Mutational analysis of a nanobody designed against CopZ

The starting design was a 119-residue nanobody modelled against the copper resistance protein CopZ from Eubacteriales, where it lay across several strands and the C-terminal tail. All structures and binding outcomes described here were computed, and none was measured in an experiment.

Target sequence: MFKITVDVDGMQCGMCENHVNEAVRGAFPVKKVSSSHSKKQTVIITEQDIDEQELKAVIDGTGYESGAVKKEPYEKKGLFGFMK

Starting nanobody: EVQLVESGGGLVQPGRSLTLSCAASGFTDDDYDDGWYRQAPGKQRELVAAIDDRRIYYADSVKGRFTISRDNAKNSIYLQMNSLRPEDTALYYCARDVERIFEPPKYYWGQGTQVTVSS

The predicted pose of the binder on its target:
């Protein structure tokens, strides 16, 4: 799985966060998406890689400004945390 | 409101089988690790089995005898317990770990279902 973190400027509240989340969910088959206006970020967990330019275009389409994109491998620990 | 409810416990003779069920309700996320813990009187709670989308774990004491599974469509987690021994006597708990992005993970527990293995 991948963890994709996108800087997002212009979000002011929870409704802004929801707008971005719903735009991403509507455009890509993501496992999870969450946005934080205080951290100015949208974080996406996905099994399929997502094209950076398409992702930025979707987020920019909400009226907020996308910035840097960071992709990294993702493995949750959960109840298996004792194994690592 | 979220809830985990265990069922299927009871009194059985050694060598018999039981199936425990856990009904999950009220959860809105879909990034879960699910597990079964047990606690015998005077002992610490121990992880018996765990499952996520990619992995399954069993404690050595139950490996080969117990099988964890889940049905995401029914929001249910199962523990098939075969070849039960008196040492398996315990209160069995269903547990769910919900991974969250901007917050620490959150753990949920059921009330437990008693399994007693005795002649």
């Amino acid at each position: 799985m991948f963890k994709i973190t996108v800087d997002v400027d212009g979000m002011q509240c929870g409704m802004c966060e929801n707008h971005v989340n719903e735009a991403v969910r509507g455009a890509f088959p993501v496992k999870k998406v969450s946005s934080s206006h205080s951290k100015k970020q949208t974080v996406i967990i996905t099994e399929q890689d997502i094209d950076e330019q398409e992702l930025k275009a979707v987020i920019d389409g909400t009226g907020y400004e996308s910035g840097a994109v960071k992709k990294e491998p993702y493995e949750k620990k959960g109840l298996f945390g004792f194994m690592k | 409101e979220v809830q985990l409810v265990e069922s299927g416990g009871g009194l059985v003779q050694p060598g018999r089988s039981l199936t425990l069920s856990c009904a999950a309700s009220g959860f809105t996320d879909d990034d879960y690790d699910d597990g079964w813990y047990r606690q015998a009187p005077g002992k610490q709670r121990e992880l018996v089995a765990a499952i996520d989308d990619r992995r399954i774990y069993y404690a050595d004491s139950v490996k080969g005898r117990f099988t964890i599974s889940r049905d995401n469509a029914k929001n249910s987690i199962y523990l098939q317990m075969n070849s039960l021994r008196p040492e398996d006597t315990a209160l069995y708990y269903c547990a769910r770990d919900v991974e969250r992005i901007f917050e620490p993970p959150k753990y949920y527990w059921g009330q437990g279902t008693q399994v007693t293995v005795s002649s």

Numbering runs sequentially along each chain and follows no antibody scheme. In the starting model, binder I101 and F102 of CDR3 rested on the target's strands. Binder D31 and D33 formed salt bridges with target K76, and binder D53 with target K31. The target's L79, F80 and F82 lay against residues from the CDRs and framework. Each trial was built on and compared with the best design so far, called the current lead.

Trial 1, F102V, lowered predicted affinity. The CDR3 phenylalanine had covered target S34, S35, S36, K39, Q41 and V43, whereas the valine variant could not be placed reliably. A small side chain probably cannot span this patch.

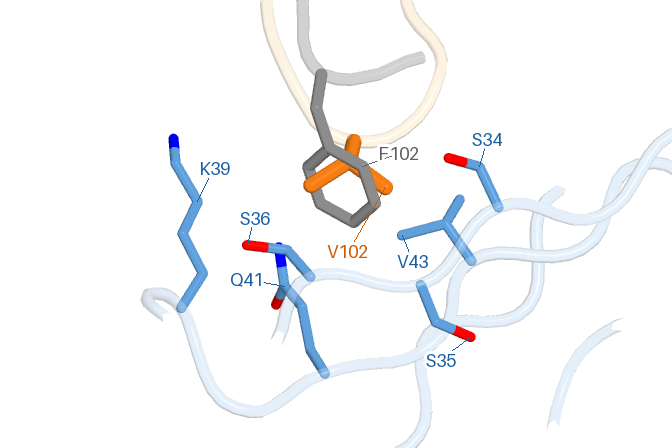
F102V beside target S34, S35, S36, K39, Q41 and V43, with the old side chain in gray, the new in orange and target residues in blue. Dashes in these pictures mark polar contacts in a single prediction; the description keeps to bonds found in a majority of the models.

In trial 2, D52I left predicted affinity about the same and was not kept. The CDR2 isoleucine retained the contact with target F80 and also reached K84. The pose shifted, so that binder Y37 and L47 engaged the tail while binder D33 lost target L79 and binder R55 lost target F80. These changes may have offset one another.

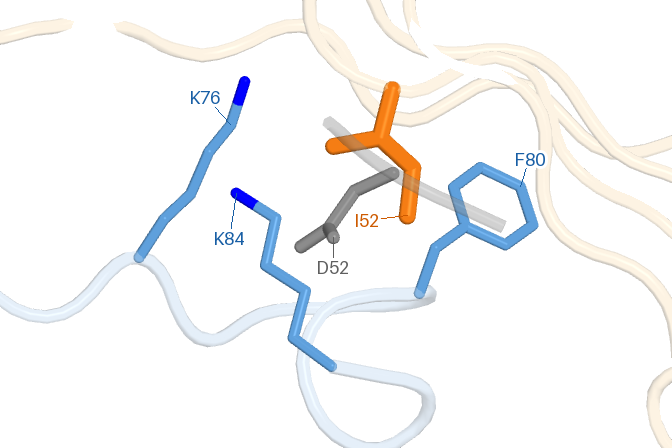
D52I with target K76, F80 and K84.

F102T, in trial 3, was predicted to weaken binding. Threonine might seem suited to the target's serines and Q41, but no dependable pose emerged, suggesting that a hydroxyl could not replace the ring's broad surface.

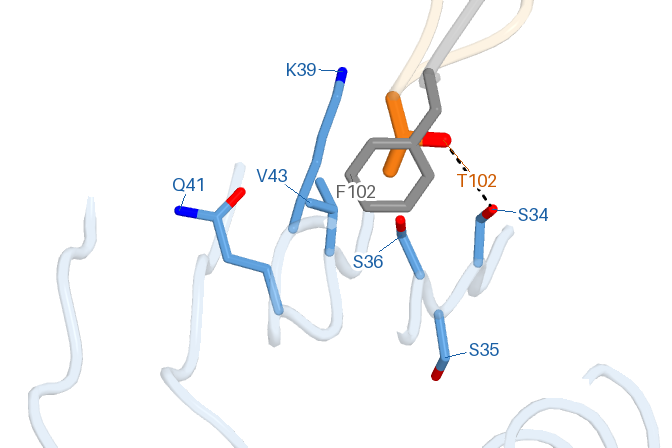
F102T with target S34 to S36, K39, Q41 and V43.

Trial 4 introduced A50W, and predicted affinity decreased. This CDR2 alanine had sat against target F80, and with tryptophan the arrangement of the complex was uncertain. The indole may have taken up room that the tail needed.

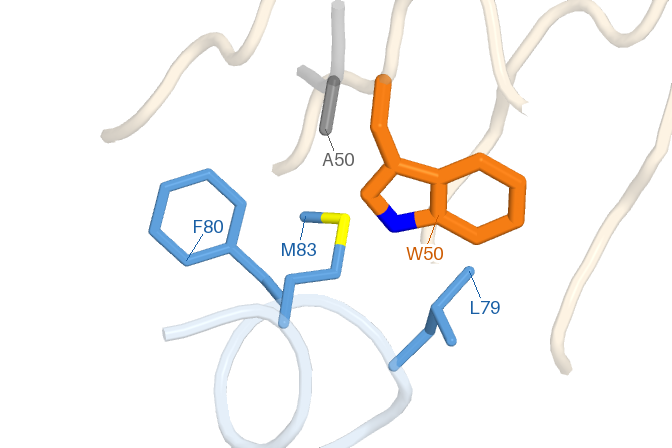
A50W with target L79, F80 and M83.

D97E, in trial 5, made no appreciable difference to predicted affinity and was set aside. Both acids lay against target G78 and L79, so an extra methylene at this CDR3 position found no new partner.

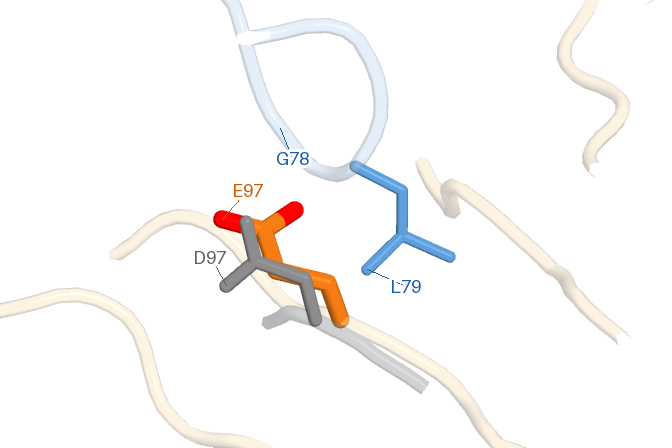
D97E with target G78 and L79.

In trial 6, E99Q left predicted binding essentially unchanged and was not adopted. Glutamine preserved this CDR3 residue's backbone hydrogen bond to target K32 and its contact with target K76. The negative charge therefore seemed dispensable.

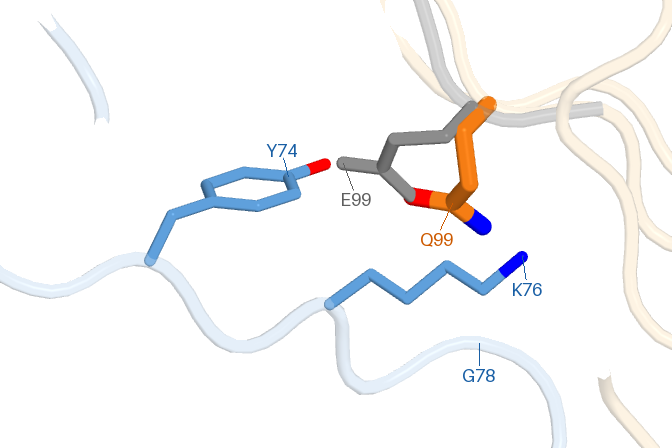
E99Q with target Y74, K76 and G78.

With F102R in trial 7, predicted affinity was lower. No trustworthy pose was available to show new contacts. Arginine is large, but it is flexible and would bring positive charge near target K39, either of which could be unfavorable.

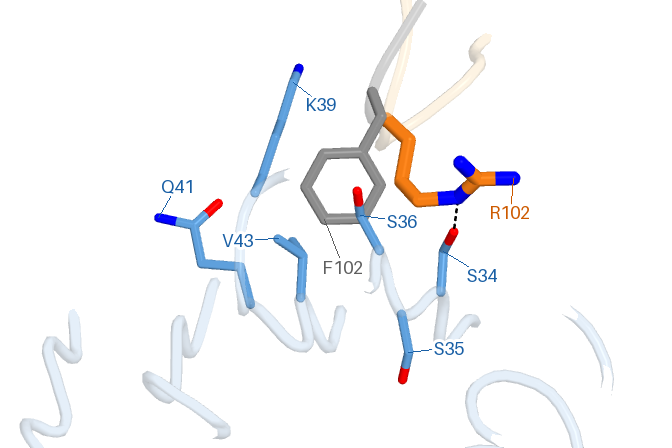
F102R with target S34 to S36, K39, Q41 and V43.

Trial 8, F102I, was predicted to weaken binding, and the starting design remained the current lead. Isoleucine also left the pose unresolved. Together with valine, threonine and arginine, it suggested that this patch favors a flat aromatic ring over hydrophobicity or size alone.

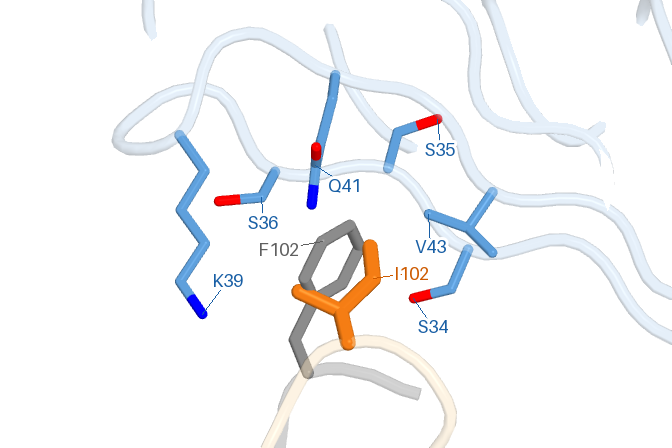
F102I with target S34 to S36, K39, Q41 and V43.

In trial 9, V98D increased predicted affinity and became the current lead. The CDR3 valine had made no consistent target contact, whereas aspartate formed a salt bridge with target K32. Binder D29 also gained salt bridges with target R25 and K32, although binder E99 lost its backbone hydrogen bond to that lysine. Better charge pairing with this basic region probably accounted for the gain.

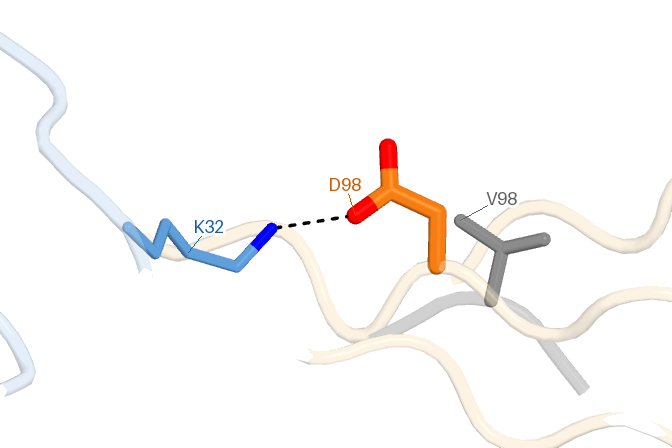
V98D with target K32.

I51V, in trial 10, had little effect on predicted affinity and was not retained. Either side chain at this CDR2 position only grazed target F80, so removing a methyl group changed little at the interface.

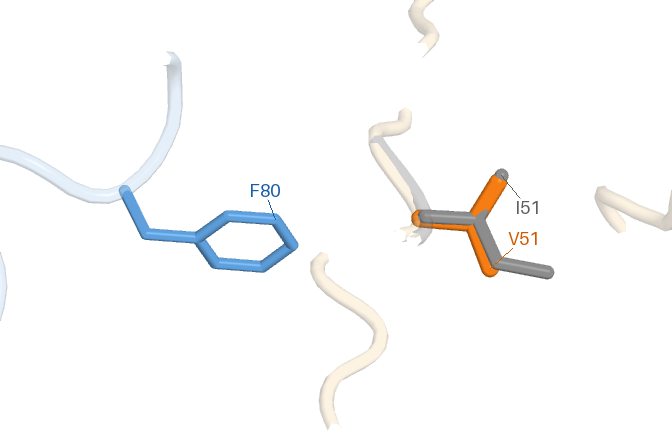
I51V with target F80.

Trial 11 tested Y32F, for which predicted affinity was lower. Both rings at this CDR1 position made only marginal contact with target K76. Elsewhere, binder D30 lost its contact with target K31, and binder D31 its salt bridge with target K32, while binder E99 gained hydrogen bonds to target K32 and G78. The tyrosine hydroxyl may act indirectly, by holding CDR1 in position.

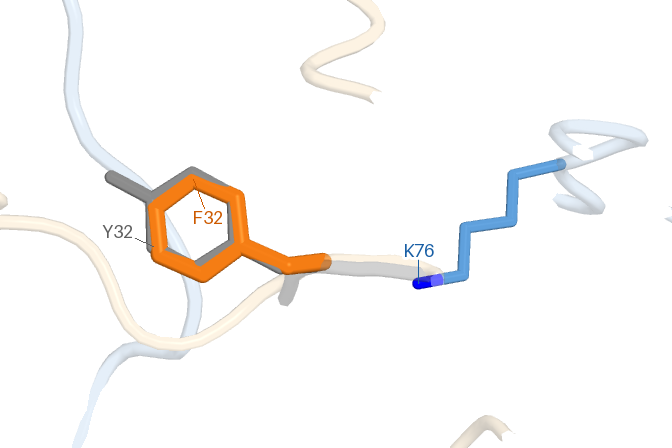
Y32F with target K76.

With I56T in trial 12, predicted affinity held steady and the current lead stayed. Both residues merely brushed target F80, which may explain why this CDR2 position tolerated a polar side chain.

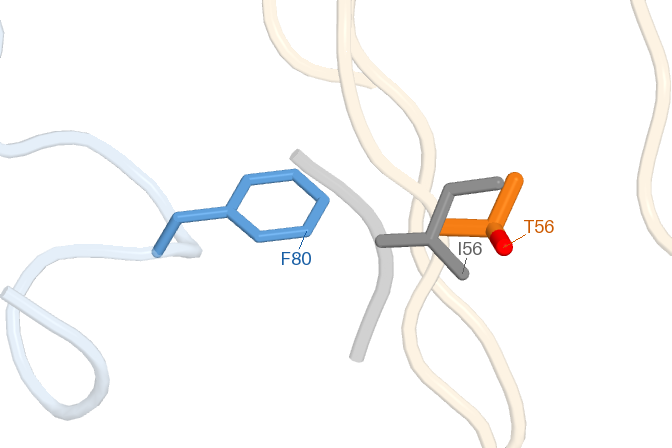
I56T with target F80.

In trial 13, E99N decreased predicted affinity sharply. Glutamate had lain against target K76 and G78, and asparagine exchanged those contacts for a backbone hydrogen bond to target K32. Binder D31 lost its backbone hydrogen bond to target K76, while binder D52 gained contact with that lysine. Because glutamine had been tolerated, albeit before V98D, shorter reach was a likelier cause than lost charge.

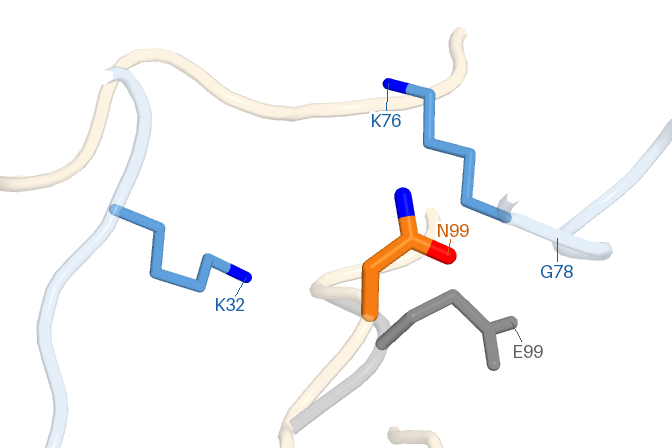
E99N with target K32, K76 and G78.

Y107I, in trial 14, was predicted to strengthen binding and was carried forward, making V98D/Y107I the current lead. Both side chains at this CDR3 position touched target L79. An aliphatic residue may fit the leucine more closely, but the contacts did not explain the gain.

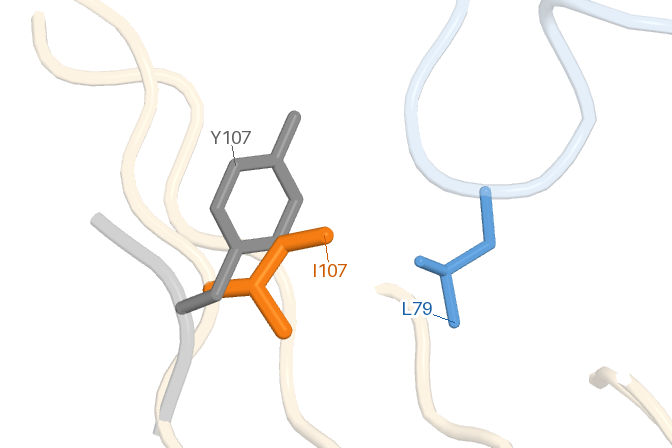
Y107I with target L79.

Trial 15, D31Y, gave about the same predicted affinity and was not kept. The CDR1 tyrosine stayed against target K31 and K32, extended over target M1, I45, Y74 and K76, and hydrogen-bonded to the K76 backbone. However, the salt bridge to K32 disappeared, as did binder E99's contact with target G78. Wider packing apparently did no more than compensate.

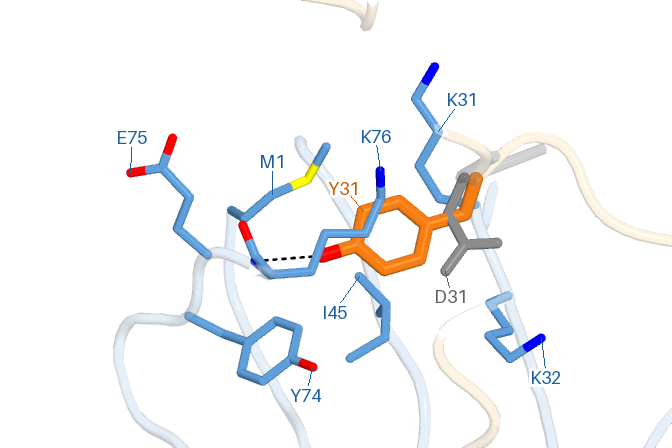
D31Y with target M1, K31, K32, I45, Y74, E75 and K76.

D52N, in trial 16, lowered predicted affinity. Asparagine still met target F80, but binder E99 lost contact with target G78. The cause was unclear, since uncharged isoleucine had been tolerated here in the starting design.

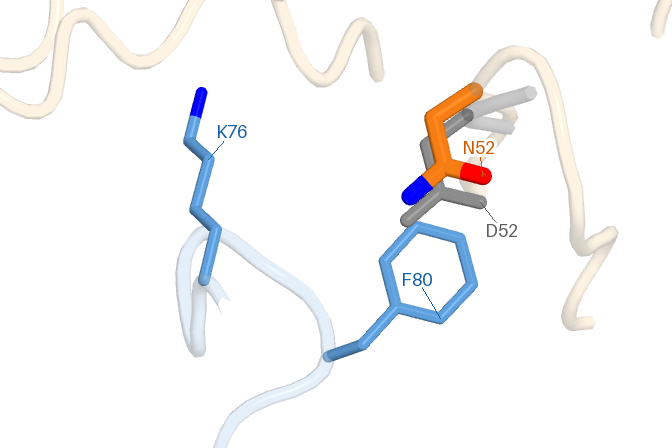
D52N with target K76 and F80.

In trial 17, D97A gave higher predicted affinity and joined the current lead. Aspartate had touched target G78 and L79, whereas alanine touched L79 and F80. The tail settled differently, with F80 meeting binder Y37 and L47 and leaving binder D52. Target F82 left binder L47 for A50, which lost target L79. As glutamate had changed little, removing an acid probably opened a roomier, less polar seat for F80.

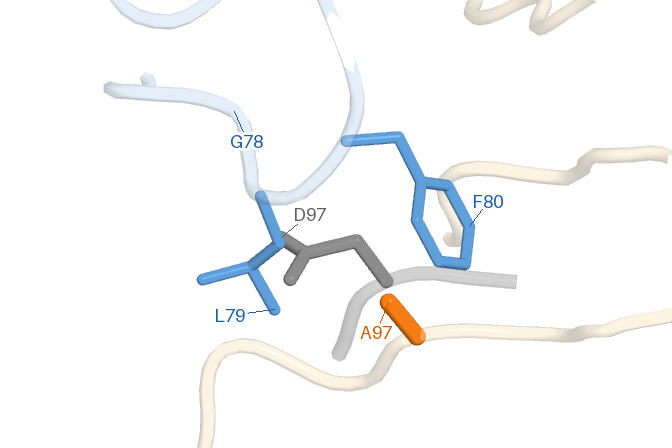
D97A with target G78, L79 and F80.

Trial 18, D52Y, was predicted to weaken binding. Aspartate now lay against target F82, whereas tyrosine only skimmed target M83, and binder D33, Y37 and L47 all lost target F80. The bulky ring may have dislodged the tail.

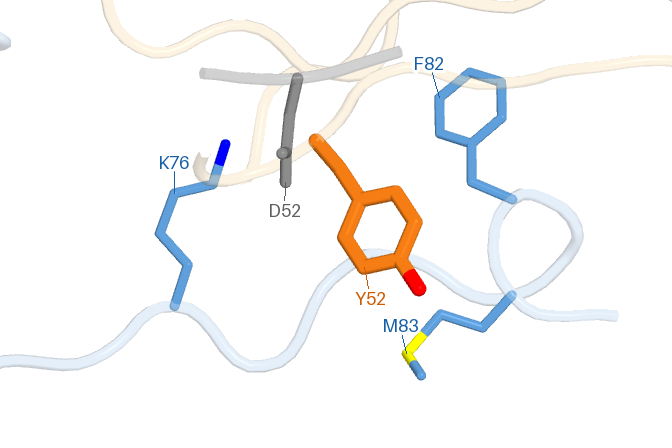
D52Y with target K76, F82 and M83.

In trial 19, D31Y was applied to the lead containing D97A, and predicted affinity was about unchanged. Tyrosine again traded the salt bridge with target K32 for broader packing. Binder D53 no longer sat close to the like charge of target E47, but there was no net benefit and the mutation was not adopted.

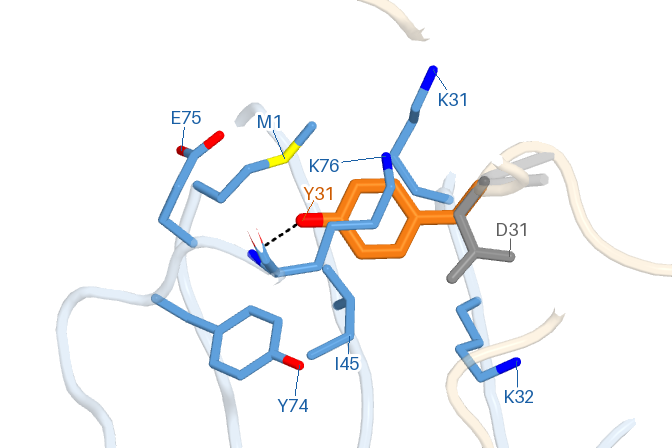
D31Y with target M1, K31, K32, I45 and Y74 to K76.

The best design overall was D97A/V98D/Y107I, which had a confidently modelled interface and much higher predicted affinity than the starting design.

Final nanobody: EVQLVESGGGLVQPGRSLTLSCAASGFTDDDYDDGWYRQAPGKQRELVAAIDDRRIYYADSVKGRFTISRDNAKNSIYLQMNSLRPEDTALYYCARADERIFEPPKIYWGQGTQVTVSS

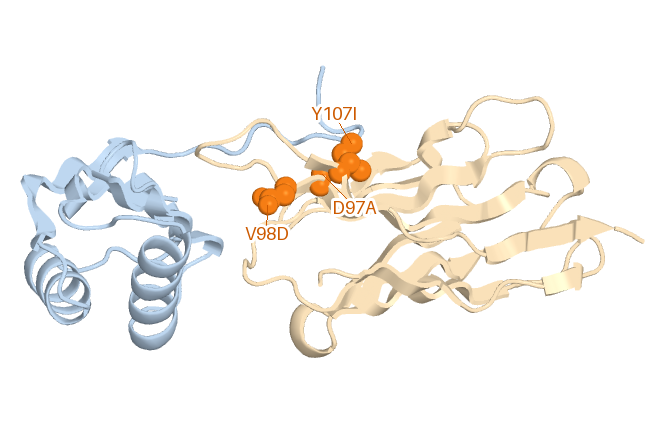
The final complex, with the target in pale blue, the binder in pale orange and the side chains of D97A/V98D/Y107I as orange spheres.

Overall, the predictions favored a binder matched to three parts of CopZ. On the strand surface around target S34 and V43, they favored an aromatic ring at binder position 102, alongside I101. Facing target R25, K31, K32 and K76, they favored acidic side chains, supplied by binder D98, D53 and the CDR1 aspartates, although tyrosine served about as well at position 31. Around target L79, F80 and F82, they favored a largely nonpolar surface with room for the tail, formed by the binder's small A50 and A97, aliphatic L47 and I107, and aromatic Y37 and Y57. Binder position 99 appeared to need the length of glutamate or glutamine. The binder changes to avoid were replacing F102 with a nonaromatic residue, shortening residue 99, removing the Y32 hydroxyl, placing tryptophan at 50, and placing asparagine or tyrosine at 52.